# Designing a minibinder for an acyltransferase

The target is an acyltransferase from Pseudomonadota, possibly a single domain of it.

Target sequence: MVIAGNGLLQIGDGTTINEGCRISAFHDVRIGAGCLFAPGVSVLDIDHRFDARDVPIKDQGYRTAPVVIGDEVWLGANAVVVRGVRIGRGAIVGANSVVTRDVPDYAIVGGVPARLLRMRPE

Starting binder sequence: MVIRIDSFEEFPDRVELEADLRIGDLRLRIRAVLRDGRVRLRIRRGGEELEMEPSELSPSLFSRKELRMLRLAVRVFRSHVEFGLRSQ

Folding the sequences together gives this model.
Amino acid sequence: MVIAGNGLLQIGDGTTINEGCRISAFHDVRIGAGCLFAPGVSVLDIDHRFDARDVPIKDQGYRTAPVVIGDEVWLGANAVVVRGVRIGRGAIVGANSVVTRDVPDYAIVGGVPARLLRMRPE
Amino acid sequence: MVIRIDSFEEFPDRVELEADLRIGDLRLRIRAVLRDGRVRLRIRRGGEELEMEPSELSPSLFSRKELRMLRLAVRVFRSHVEFGLRSQ
């Protein structure tokens, strides 16, 4: 036994998760209502530790942190959301983007790492 | 929908996950086992227990809501397995 977790995955009504999406829930992952996950999206709430250079990464253990995705979020194809990220209501994540920091409500972000591109019009 | 994972365990010969699945009042419990490259599911629905591979999940056996829960749970299981394999 390597990893034991009492993870929780919650997904709100009306959320569509297309083919190829990967969702880990070693901690807590909450996904709001009315979201659209394009194909190939990854939501990962766990990562390896890597602080020690003289220990193989696989032997340094793990860290988890919750992921929270608000209502009516659109995650573009092959986007990646990493542990501990909160994505605000109505945000849009561009295809092939890697979200490593919180995303404000109604923000449009993209890139690797994802950066704010603009806000959705009012 | 809620998936509550009670355990995810790796053994020398297999990987196992146990979880409760819920949409409203509809509840299922699963035990997913990967052994020798094959996934088998034990699905408990009320007093009934079914055993099958993911490819055998079908509308003839399950409602649309039940299939959505089960297919998502299998996807989560495979994602957890993939993390473990990459970590070795």

Nothing here was tested in the laboratory: all structures and effects on binding are computed predictions.

## Step 1. What does H80Y do in the binder's helix?

Prediction: The swap is expected to reduce affinity relative to the parent sequence, the best design so far. Binder H80 rests against target S24, A25 and F26. Tyrosine keeps A25 and F26 but leaves S24, and binder F83 loses target H48. The larger ring may fit less well.

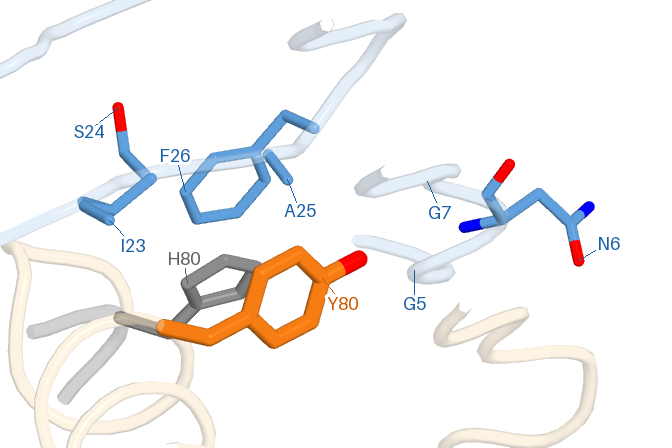
H80Y near target S24, A25 and F26, with the old side chain gray, the new one orange and target residues blue. These views use one predicted model apiece and draw its polar contacts as dashes; the text counts only contacts that most of the models share.

## Step 2. How does the helix respond to V76I?

Prediction: This design ranks worse. Binder V76 only grazes target L9 and I23, whereas the longer isoleucine settles against L9. Elsewhere, binder R75 gains a hydrogen bond to the target's I17 backbone and binder E10 loses target V2. These changes do not clearly explain the decline.

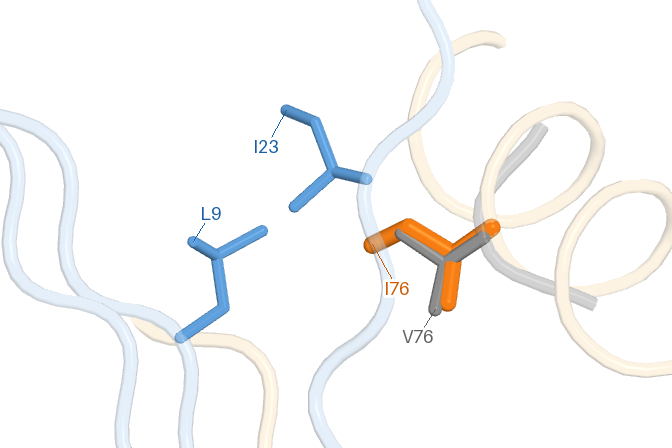
V76I beside target L9 and I23.

## Step 3. What happens with S79N and F83Q together?

Prediction: The pair is predicted to weaken binding sharply, leaving no reliable pose. Binder S79 lightly brushes target R22, I23 and S24, while F83, further along the helix, nestles among target I3, F26, I46, D47, H48 and Y62. Polar glutamine probably replaces that ring poorly, though this step cannot separate the swaps.

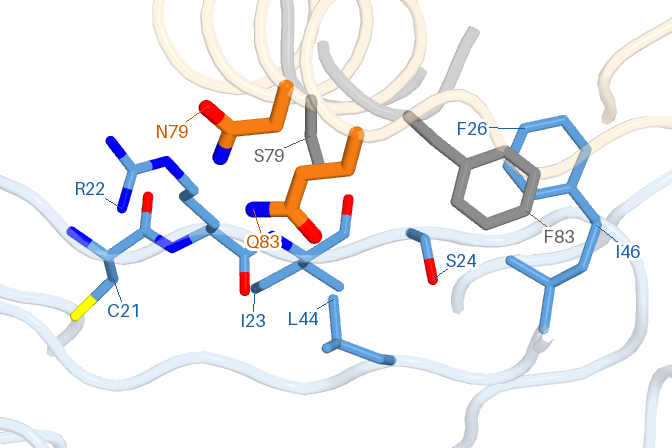
S79N and F83Q laid onto the earlier pose, near target R22, I23, F26 and I46.

## Step 4. What does M1H do at the start of the first strand?

Prediction: It is predicted to be deleterious. The backbone hydrogen bond to target I11 survives, but binder E10 loses target V2. Flexible, nonpolar methionine may suit a neighbor like I11 better than histidine does.

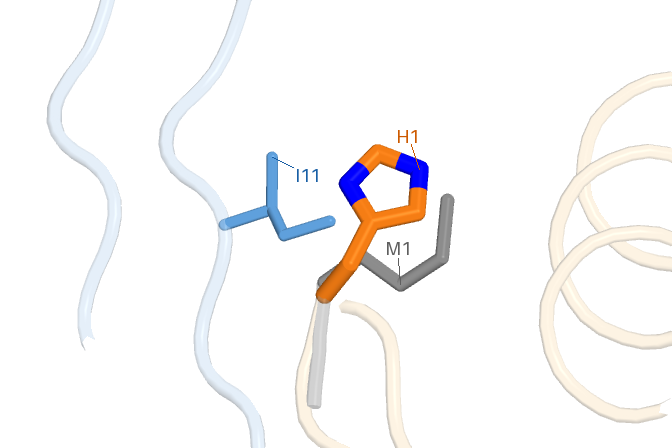
M1H beside target I11.

## Step 5. How does L72Y fare in the helix?

Prediction: A large drop in affinity is expected. Binder L72 lies against target L9 and I11, but with tyrosine the complex cannot be placed reliably. A rigid ring with a polar tip may be too bulky for this hydrophobic patch.

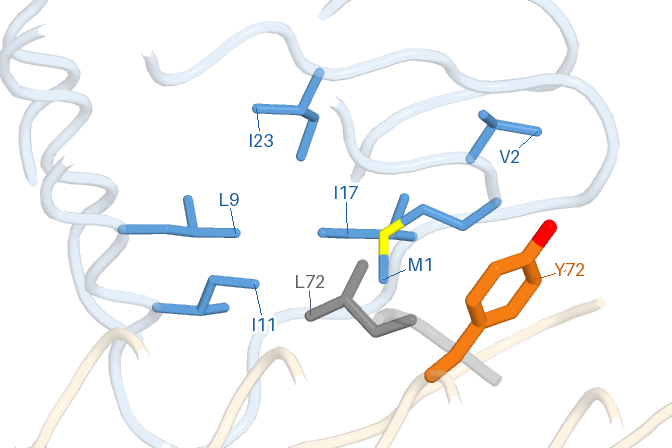
L72Y near target L9, I11 and I17.

## Step 6. What follows from H80V?

Prediction: The design ranks far worse, with no dependable binding arrangement. Short, branched valine probably cannot cover target S24, A25 and F26 as histidine does. Taken with H80Y, this suggests a need for a particular size and shape.

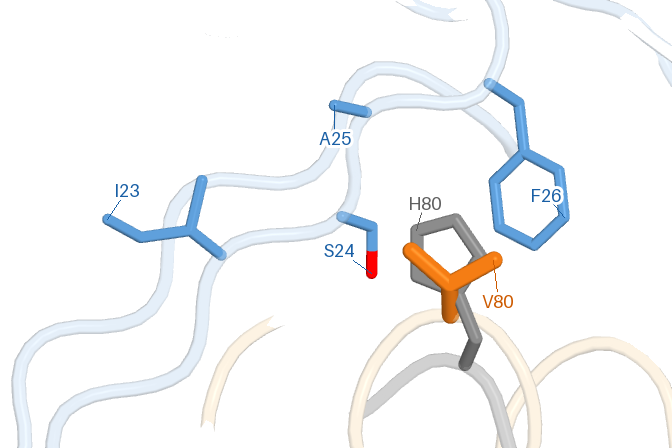
H80V beside target S24, A25 and F26.

## Step 7. What does combining V76I and H80R do?

Prediction: Together they are predicted to be strongly deleterious, and the pose becomes uncertain. V76I already ranks worse alone. Long, charged arginine may add a poor fit against target S24, A25 and F26, but it is not tried separately.

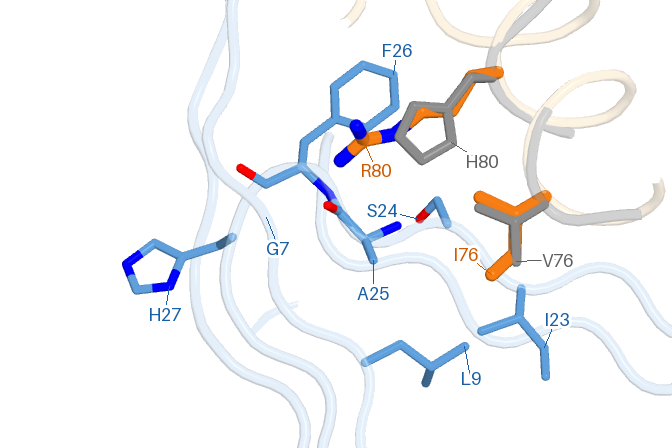
V76I and H80R laid onto the earlier pose, near target L9, S24, A25 and F26.

## Step 8. What is the effect of S79A?

Prediction: Binding is predicted to weaken greatly, and no trustworthy pose emerges. Although binder S79 makes only glancing contact with target R22, I23 and S24, alanine differs from it just by lacking the hydroxyl. That polar group seems to matter more than its contacts suggest.

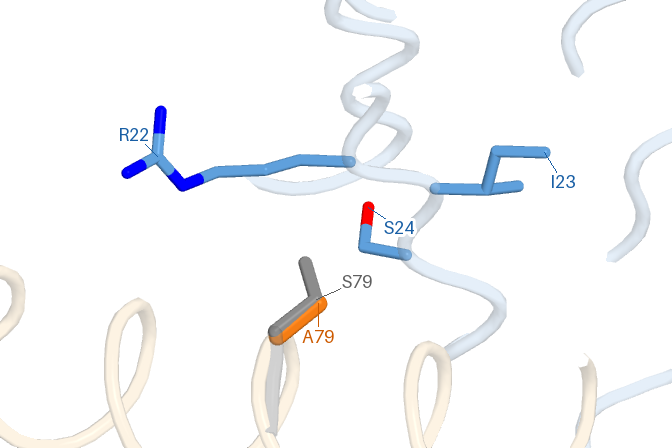
S79A laid onto the earlier pose, near target R22, I23 and S24.

## Step 9. How does D6H affect the first strand?

Prediction: It ranks worse. The residue's faint contact shifts from target G5 and N6 to A4 and G5. Binder L72, R75 and V76 gain contacts, while E10 loses target V2 and F83 loses target H48. This mixed picture offers no clear cause.

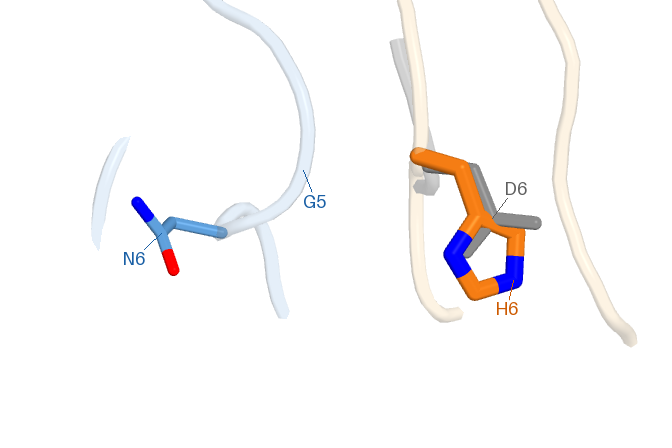
D6H near target G5 and N6.

## Step 10. What does S79N do alone?

Prediction: Affinity is expected to fall. Asparagine hydrogen-bonds to the target's I23 backbone, but binder F83 loses target H48, perhaps because the larger side chain nudges the helix. The decline is milder than in step 3, implicating F83Q in that larger loss.

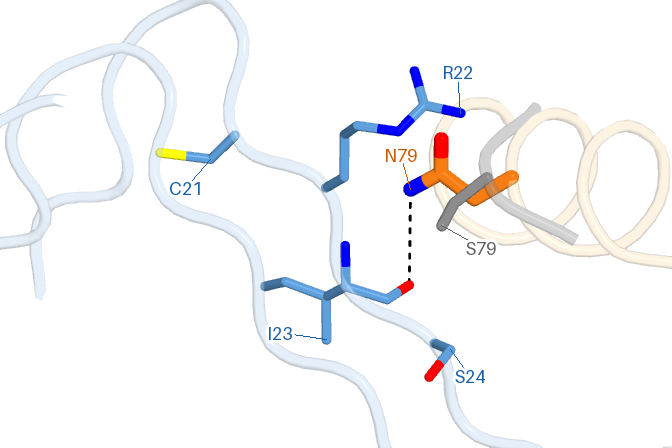
S79N near target R22, I23 and S24.

## Step 11. What happens with G84V in the helix?

Prediction: This swap is predicted to strengthen binding. Glycine has no lasting target contact, whereas valine meets target I3 and F26. Filling this hydrophobic space probably outweighs binder E10 losing target V2. G84V joins the parent sequence.

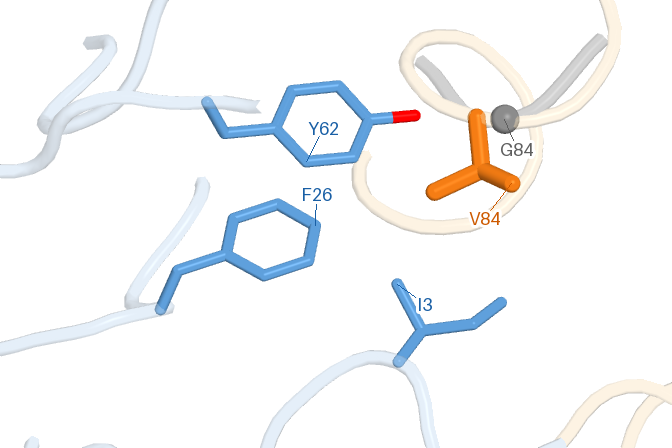
G84V near target I3, F26 and Y62.

## Step 12. What does E49V do in the fifth strand?

Prediction: It is predicted to be neutral and is not kept. Neither glutamate nor valine makes steady contact with the target. Binder R75 slips away from target C21 at no evident cost.

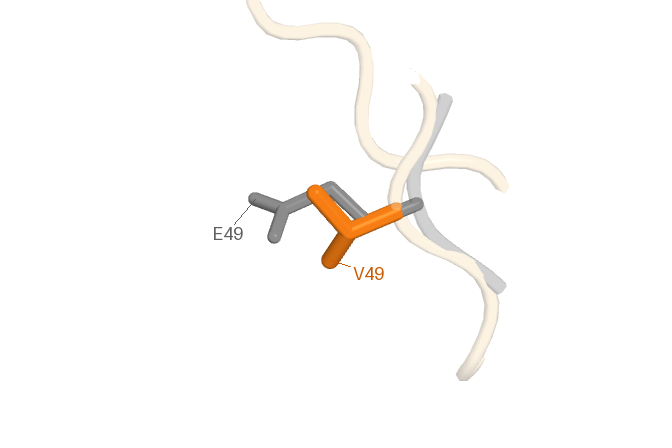
E49V, with no target residue close enough to draw.

## Step 13. How does S87N fare near the binder's C-terminus?

Prediction: The design ranks about the same, so serine stays. In the parent sequence, binder S87 touches and hydrogen-bonds to target H48. Asparagine gives this up, and binder R75 loses target C21, suggesting that neither contact is essential.

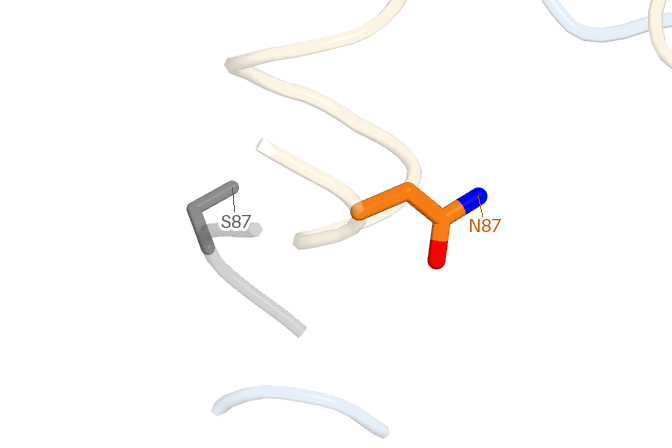
S87N with the old binder laid onto the new pose and no target residue close enough to draw.

## Step 14. What do E9D and S79D do together?

Prediction: They are expected to reduce affinity substantially. In the first strand, the shorter D9 loses target V2. In the parent sequence, binder S79 now hydrogen-bonds to the target's I23 backbone, and aspartate trades this for a salt bridge with target R22. Binder L72 also loses target L9 and I11. The bridge apparently cannot compensate, though neither swap can be singled out.

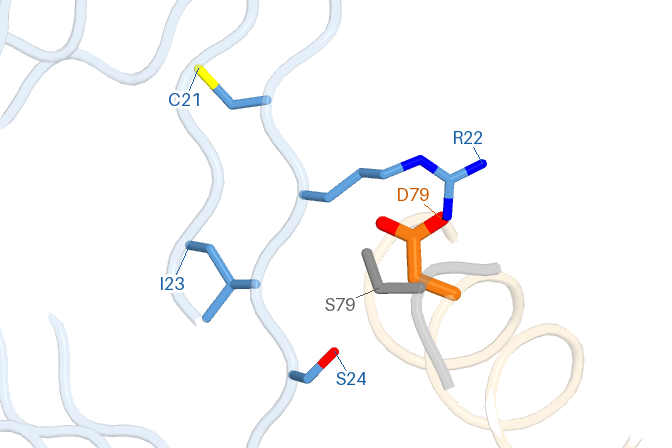
S79D near target R22, I23 and S24.

## Step 15. What is the effect of S79G?

Prediction: It ranks far worse. Glycine abandons target R22 and the hydrogen bond to I23, while binder R75 loses target C21 and H80 loses its bond to the target's A25 backbone. Across the variants at position 79, serine's combination of small size and a hydroxyl appears hard to replace.

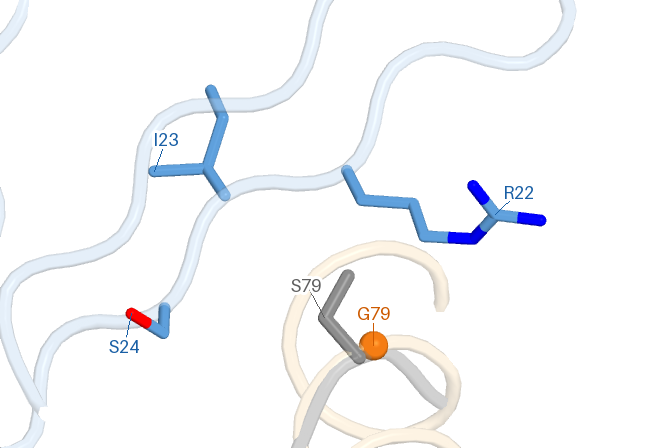
S79G near target R22, I23 and S24.

## Step 16. How does the helix respond to L72I and R75M?

Prediction: The pair is predicted to be beneficial. Position 72 shifts from target L9 and I11 to I17. Methionine gives up arginine's contact with I17 and its hydrogen bonds to the target's N18 and C21 backbones, lying instead along C21, R22 and I23. Binder R68 gains a hydrogen bond to the target's T15 backbone.

Better nonpolar packing and less positive charge near target R22 may both help, but the credit cannot be divided. Both swaps join G84V in the parent sequence.

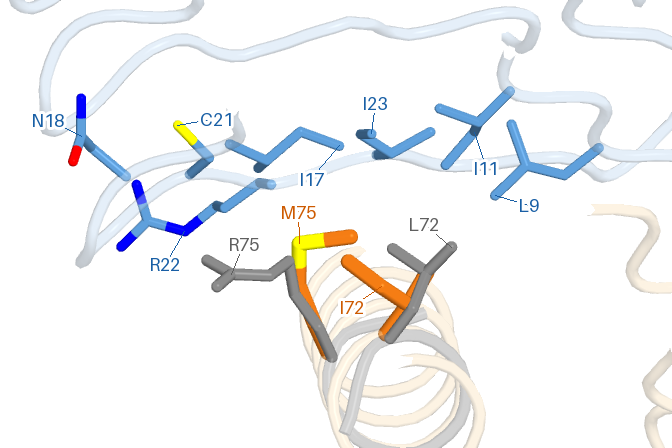
L72I and R75M near target I17, C21, R22 and I23.

## Step 17. What does I5Y do in the first strand?

Prediction: The swap is predicted to weaken binding markedly. Tyrosine preserves both the backbone hydrogen bond and the packing with target G7, yet binder F8 loses target F26 and S87 loses its packing against target H48. The bulkier ring may disturb how the binder sits.

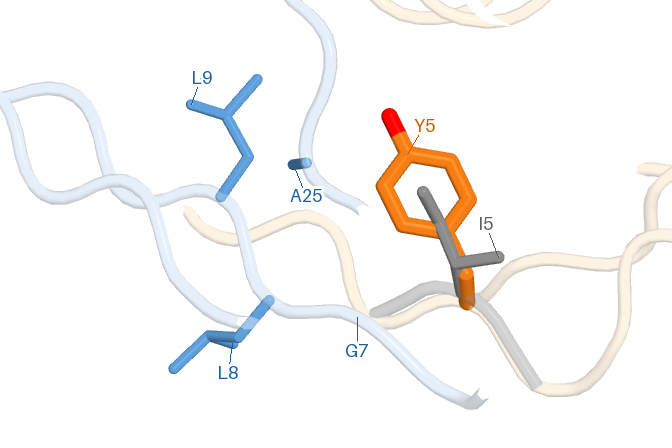
I5Y near target G7, L8 and L9.

## Step 18. What follows from S87H?

Prediction: Affinity is expected to stay about the same, and the swap is not adopted. Like serine, histidine touches and hydrogen-bonds to target H48. Together with S87N, this suggests a tolerant position.

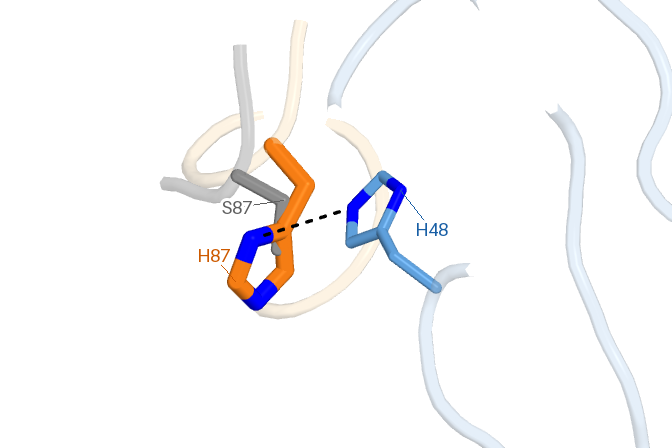
S87H beside target H48.

## The resulting design

The best design carries L72I, R75M and G84V. It ranks far better than the start, and its interface is predicted with confidence.

Final binder sequence: MVIRIDSFEEFPDRVELEADLRIGDLRLRIRAVLRDGRVRLRIRRGGEELEMEPSELSPSLFSRKELRMLRIAVMVFRSHVEFVLRSQ

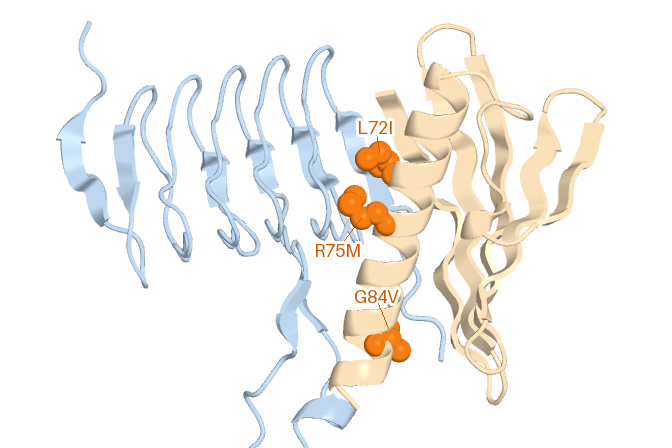
The final complex, with the target pale blue, the binder pale orange and side chains that differ from the start as orange spheres.

## What this target wants from a binder

The predictions favor a strand and a helix working together. Binder M1, I3 and I5 pair through their backbones with target I11, L9 and G7, while E10 bonds to target M1 and F8 covers target I3 and F26. Nonpolar, nonaromatic side chains are preferred at positions 1 and 5: keeping the backbone bonds does not make histidine or tyrosine equivalent.

Along the helix, the predictions favor I72 and M75 as a pair, against target I17 and C21 to I23. They also favor small, polar S79 at the target's I23 backbone, the H80 ring over target S24 to F26, aromatic F83 against target I46, D47, H48 and Y62, and hydrophobic V84 beside target I3. Binder E82 supplies a salt bridge to target R22, though it is never varied. Positions 49 and 87 tolerate the swaps tried.

The predictions argue against tyrosine at 5 or 72, histidine at 1 or 6, isoleucine at 76, and any of the tried replacements for S79, H80 or F83. An added hydrogen bond or salt bridge is no guarantee of better predicted binding when neighboring packing is lost.